# Mutating a minibinder against a YbhB/YbcL family protein

The target is a YbhB/YbcL family protein from Amylolactobacillus, or possibly one domain of it.

Target sequence: MEISTPLENGYLPPEYSKQASAENLLAQTPVLSPPLSISGVPQTAKSLALIMLDHDAIPVSGFTWIHWVTLITDPQQIELTAGVSQENPPYLIQGKNSNAGGLVNMQNKAVTERYTGPQPPNVDHEYQFELVALDNVPTVKPGFWLNELYHQMHGHELAHSTFKFLGKK

Starting minibinder, 66 residues: GEETLEEEDVKAQARFFIRMLQQELRREHGGPSPEIDEAMEELMEAVDNDPEARQKFLDEVPDFGF

Folding the sequences together gives this model.
Amino acid sequence: MEISTPLENGYLPPEYSKQASAENLLAQTPVLSPPLSISGVPQTAKSLALIMLDHDAIPVSGFTWIHWVTLITDPQQIELTAGVSQENPPYLIQGKNSNAGGLVNMQNKAVTERYTGPQPPNVDHEYQFELVALDNVPTVKPGFWLNELYHQMHGHELAHSTFKFLGKK
Amino acid sequence: GEETLEEEDVKAQARFFIRMLQQELRREHGGPSPEIDEAMEELMEAVDNDPEARQKFLDEVPDFGF
């Protein structure tokens, strides 16, 4: 199983990142999700979990930064177009990112419960998409926290894939 | 007028940037500093209450997002 997005010299393109034009920013936060291509999903999969993380945030914030968490309830949905997170189609059940946490405390669900793009503050950061194929459909609701999804994935994982990329300072 | 949800989130982002700036300044000074902390508190008040000051701060300081 694989997941990917087109990169520019290993970097996520500017339109999905802090360098985006104003129409792709909400409260100065990049919110246009990149296009994603998925392949090799096990035929027995009933759903997919998609998670975007920044572990290079740890030295700066003290924590891994959560950029996007979503359940994909249709495992046949293997091509996601740019902006699908803001579109919020019925096959996405989207959870909270770290902007909803007590460190930032943003309130607008169009930011806190969607994709947020790279904004590395110190140096280029390495981000990752995690994709997990599941033999169940977790019963999470819109606005769930990542730990709630992980609790329901335990013992149901069929396949796991990681795709790493750079976000430019 | 009443503040919008987006305006409240811009303030939240600005406060977060100020906290990160404070940590960087403390690190450069070798530890906590009442002078740094008081200056950051004054900046917090300005970005909460003055949209022009808020926008100027966001335009001029390092982007402390992730």

The site is largely made of loops. Binder helix 1 lies against target A27 and L103–N108, while the binder's C-terminal loop reaches target A57, V60, S61, W65, Q119, P121 and Y127. All structures and binding outcomes here are computed from modelled interfaces, not measured. Each step mutates the best design so far and is compared with it.

## Step 1: G65R

The predicted outcome of G65R is a gain in binding. Glycine in the C-terminal loop only grazes target Q119–P121, whereas arginine hydrogen-bonds to target Q28 and packs against Q119. Its reach and polar tip probably suit these glutamines. Binder Q13 also gains a hydrogen bond to target T29. R65 is kept.

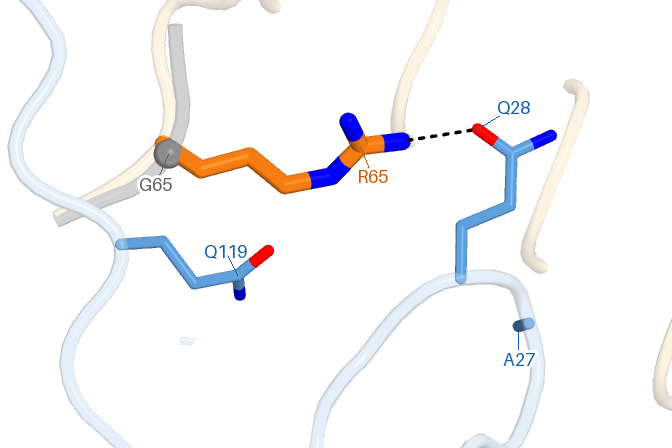
G65R near target A27, Q28 and Q119, with the old side chain gray, the new one orange and target residues blue. These views use one predicted model apiece and draw its polar contacts as dashes; the text follows the consensus of the predictions, so the two can differ.

## Step 2: F66Q

The F66Q variant is set against the best design so far, and its predicted binding is inferior. Glutamine retains backbone hydrogen bonds to target Q119 and Y127 and packing against A57, V60 and W65, but loses the contacts with S61, H67 and P121. It may fill this largely nonpolar pocket less well than the ring. F66 stays.

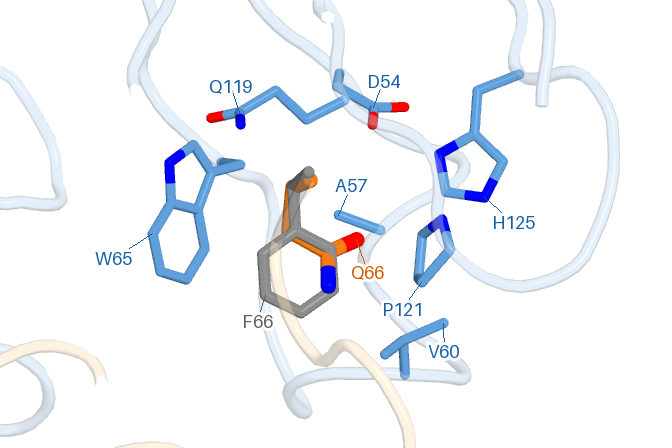
F66Q among target A57, V60, W65, Q119 and P121.

## Step 3: P34E and V61G

With P34E and V61G, predicted binding is enhanced. Neither position, in helix 2 and the C-terminal loop respectively, steadily contacts the target before or after. Binder Q55 gains a hydrogen bond to target Q28 and binder D63 meets target P121, while binder Q13 and M20 lose contacts. The benefit may be indirect, perhaps through backbone flexibility. Both mutations are kept.

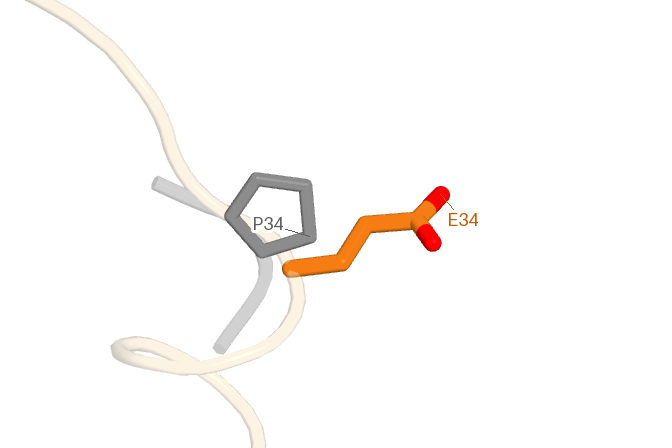
P34E, with no target residue close enough to draw.

## Step 4: R19E and R65N

Together, R19E and R65N are predicted to weaken binding. Glutamate in helix 1 cannot donate the hydrogen bond that arginine makes to the backbone of target L103. The shorter asparagine at 65 still meets target Q119 but no longer bonds to Q28. Either loss could matter, and both arginines stay.

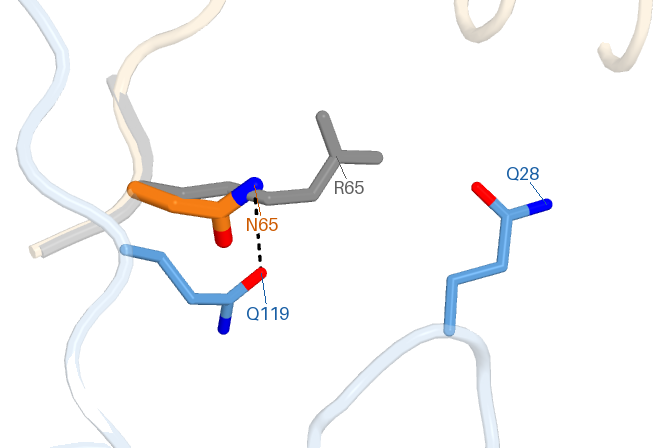
R65N near target Q28 and Q119.

## Step 5: L58A and F66W

Given L58A and F66W, the model expects greatly diminished binding. The variant has no reliable placement on the target. Tryptophan may be too bulky for the pocket at target A57, V60 and W65, or trimming L58, which only brushes target Q28, may unsettle helix 3. Neither mutation is kept.

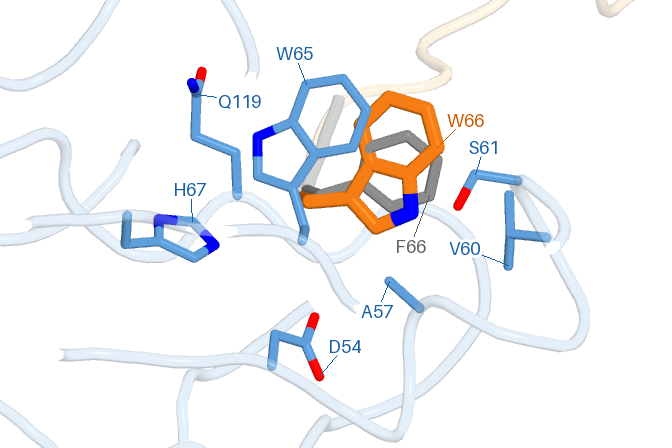
F66W near target A57, V60, S61, W65 and H67.

## Step 6: D9Y

For D9Y, predicted binding is sharply down. Aspartate in helix 1 packs against target M106 and hydrogen-bonds to the backbone of Q107 and N108; with tyrosine, the model cannot place the binder confidently. A compact carboxylate suits backbone NH groups, and a large ring probably cannot reproduce that fit. D9 stays.

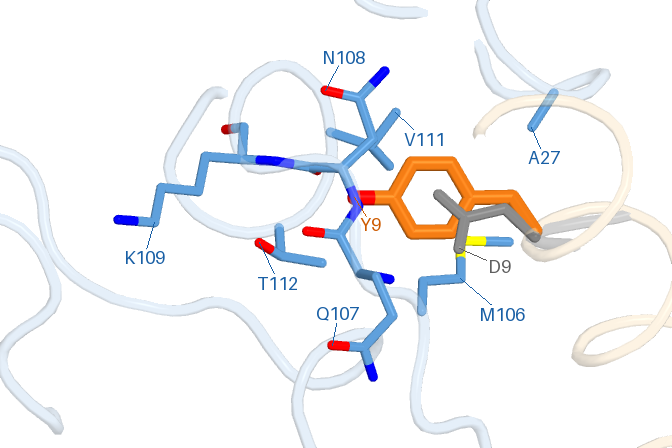
D9Y laid onto the earlier design's pose, near target M106, Q107 and N108.

## Step 7: Q13L and F66Q

The computed outcome of Q13L with F66Q is a gain in binding. Leucine in helix 1 packs against target M106, as glutamine did, but offers a better nonpolar match. Q66 again loses target S61 and P121, and binder F64 leaves target V60. Since F66Q alone was unfavorable in step 2, L13 is the likelier contributor, although the background has changed. Both are carried forward.

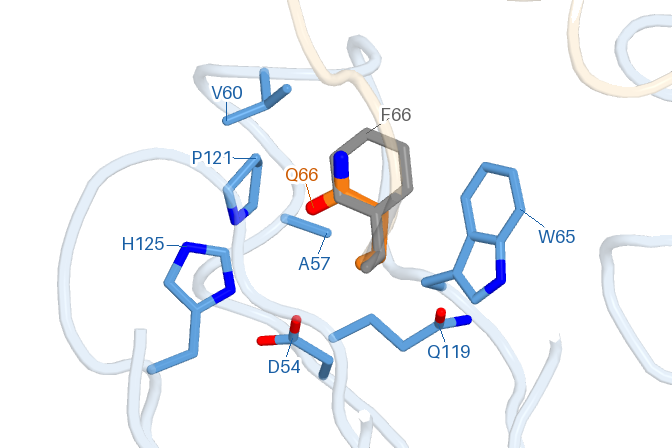
F66Q beside target A57, V60, W65, Q119 and P121.

## Step 8: E24A

Against the best design so far, the E24A variant has inferior predicted binding. Neither side chain at this helix 1 position steadily touches the target, so contacts do not explain the result. E24 stays.

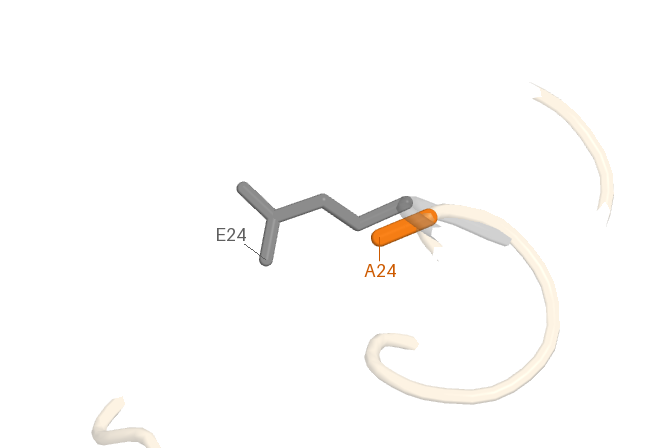
E24A, with no target residue near enough to show.

## Step 9: L5P and R19Q

With L5P and R19Q, modelled binding is diminished. Proline still packs against target N108, though it may distort helix 1. Glutamine at 19, like glutamate earlier, loses the bond to the backbone of target L103, suggesting that arginine's reach matters. Both mutations are dropped.

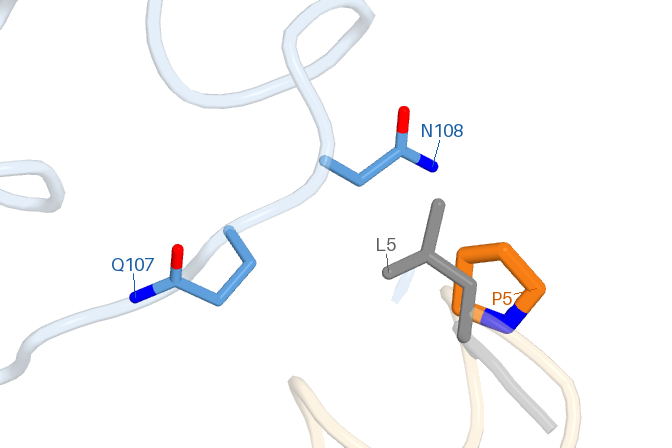
L5P near target Q107 and N108.

## Step 10: E8K, A12S and F17N

E8K, A12S and F17N together are predicted to strengthen binding. All lie in helix 1. S12 trades alanine's packing against target M106 for a hydrogen bond to the backbone of N105, a plausible use of a small hydroxyl group. K8 only grazes target Q107, and position 17 remains out of steady contact.

Binder L13 and L58 now pack against target Q28, and binder D63 bonds to target Q119, while binder E6, F16 and Q55 lose contacts. No single mutation can be credited, and all three are kept.

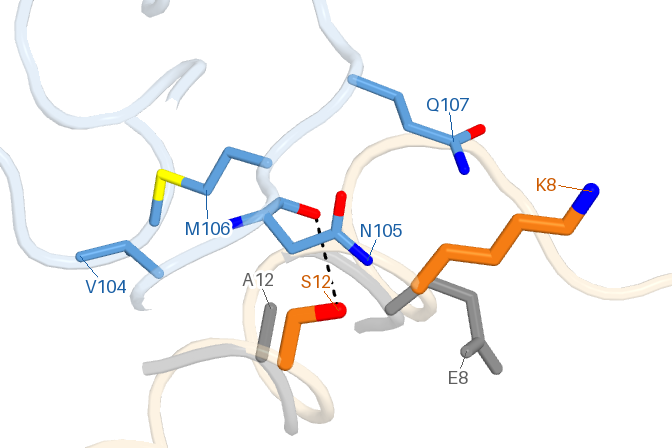
A12S and E8K beside target V104, N105, M106 and Q107.

## Step 11: D9V, R19L and D63T

Given D9V, R19L and D63T, the model expects much poorer binding. No dependable pose emerges. The replaced residues hydrogen-bond to target Q107 and N108, L103, and Q119, respectively. Valine and leucine side chains cannot make such bonds, and D9V echoes step 6, but the effects are not separable. None is kept.

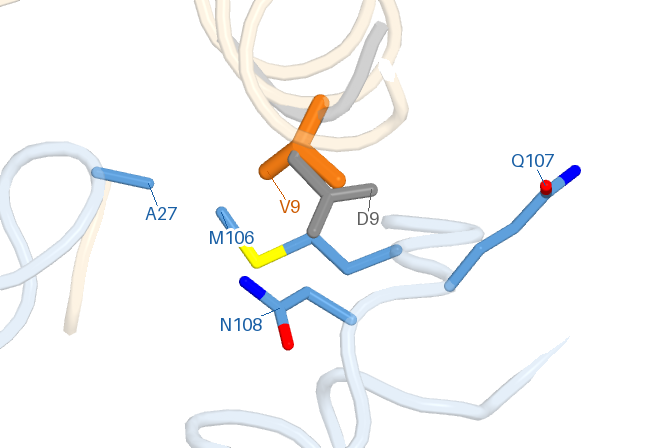
D9V laid onto the earlier design's pose, near target A27, M106, Q107 and N108.

## Step 12: E6D, V10S and Q55R

For E6D, V10S and Q55R, predicted binding is essentially flat. The smaller D6 and S10 lose target A27, and R55 in helix 3 loses a faint contact with target Q28. Binder L13 also loses its packing, while binder F16 and M20 gain target W65 and V60, respectively. These shifts may offset one another. The best design so far is unchanged.

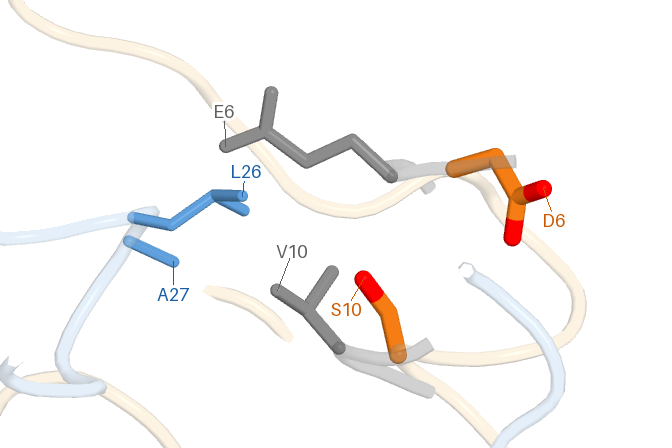
E6D and V10S near target L26 and A27.

## Step 13: S12A and R65P

The predicted outcome of S12A with R65P is a large loss of binding. Alanine gives up the bond to the backbone of target N105. R65 by now hydrogen-bonds to target Q28, T29 and N99 and packs against W65, V104 and Q119; proline only packs against V60, S61 and W65. A new salt bridge from binder D63 to target K18 apparently cannot compensate. Both mutations are dropped.

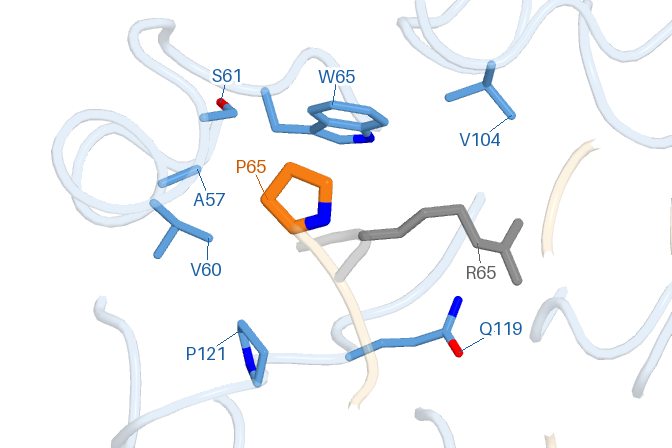
R65P near target V60, S61, W65, V104 and Q119.

## Step 14: L5E, R65G and Q66F

The L5E, R65G and Q66F variant proves inferior in predicted binding. E5 still meets target N108, and F66 regains target S61 and H67. Glycine, however, removes the hydrogen bonds of R65, and those of binder S12 and D63 also disappear. Losing R65 is a likely cause, consistent with step 1. None is kept.

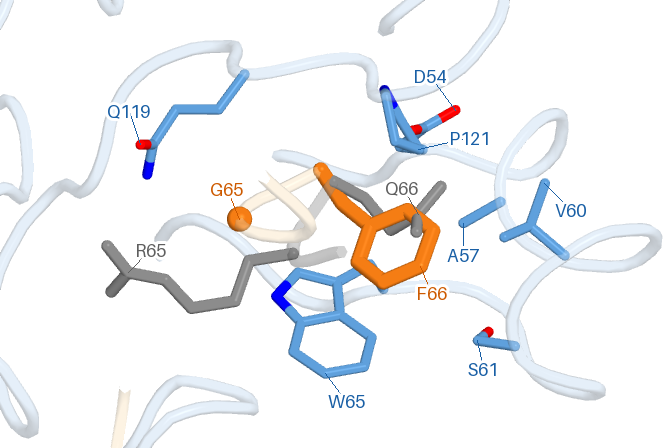
Q66F and R65G near target A57, V60, S61, W65, Q119 and P121.

## Step 15: F64T and Q66E

With F64T and Q66E, computed binding is greatly diminished. Position 64 only skims target V60 and P121 with either side chain. E66 keeps its backbone bonds but loses target P121, and binder S12 and D63 lose their hydrogen bonds. An added charge in a largely nonpolar pocket may be costly, or F64 may support the binder's loop. Both mutations are dropped.

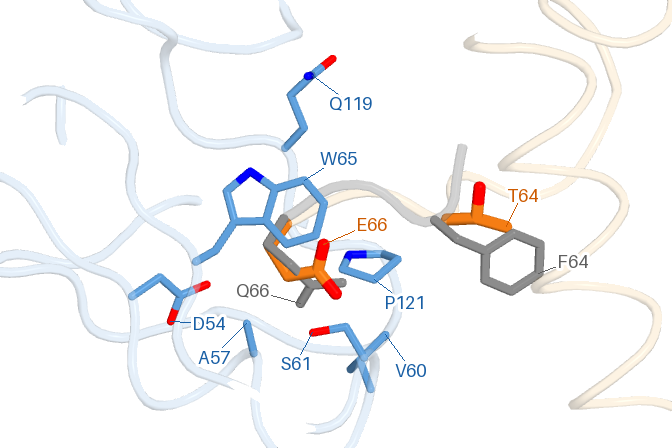
Q66E and F64T near target D54, A57, V60, W65 and P121.

## Step 16: D9E, F64Y and Q66R

D9E, F64Y and Q66R together are predicted to weaken binding severely. The model finds no convincing complex. Glutamate may be too long for the bonds D9 makes to the backbone of target Q107 and N108, and arginine may fit the terminal pocket poorly. The part played by Y64 is unclear. None is kept.

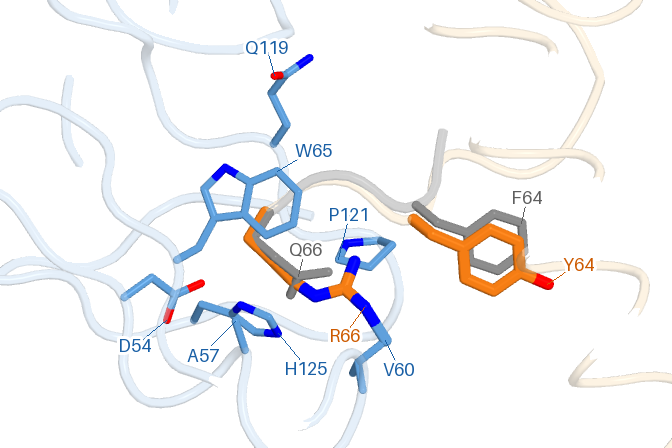
Q66R and F64Y near target D54, A57, V60, W65 and P121.

## Step 17: L5F and Q66M

Given L5F and Q66M, the model expects far weaker binding. F5 adds target Q107 to the contact with N108, while M66 keeps its backbone bonds but loses target P121. Hydrogen bonds from binder D63 to target Q119 and binder R65 to target T29 disappear, though others form. These mixed changes do not explain the size of the drop. Both mutations are dropped.

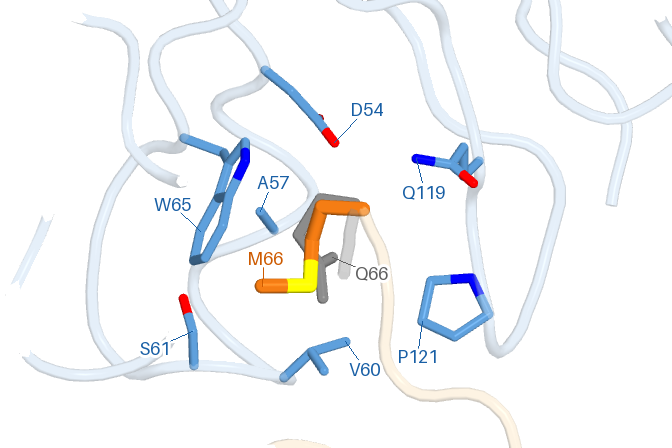
Q66M among target A57, V60, S61, W65, Q119 and P121.

## The final design

The best design overall comes from step 10 and carries E8K, A12S, Q13L, F17N, P34E, V61G, G65R and F66Q. Its interface is modelled with confidence, and its predicted binding is far better than that of the start.

Final sequence: GEETLEEKDVKSLARFNIRMLQQELRREHGGPSEEIDEAMEELMEAVDNDPEARQKFLDEGPDFRQ

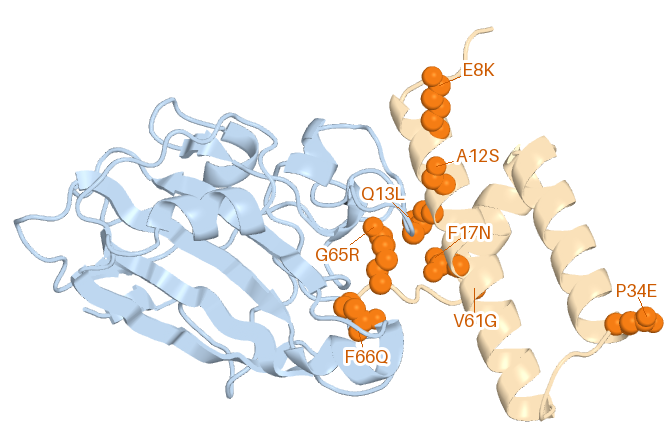
The final complex, with the target pale blue, the binder pale orange and side chains that differ from the start as orange spheres.

## What the target wants from a binder

Along binder helix 1, the predictions favor side chains that bond to the target's loop backbone: a short carboxylate at 9 for Q107 and N108, a small hydroxyl at 12 for N105, and arginine at 19 for L103. Nonpolar L13 and F16 cover target M106, L103 and V104. Support is clearest for D9; the other positions are changed only in combination or, for F16, not at all.

In the binder's C-terminal loop, the predictions favor arginine at 65, reaching target Q28, T29 and N99, with D63 bonding to target Q119. Residue 66 bonds through its backbone to target Q119 and Y127 and packs against A57, V60 and W65. Glutamine is accommodated there, but phenylalanine does better in the only direct comparison.

The predictions argue against replacing D9, R19 or R65, and against E24A despite its lack of contacts. Tryptophan, methionine and charged residues at 66 also warrant caution, as do substitutions at L5 and F64, although each appears only alongside other mutations.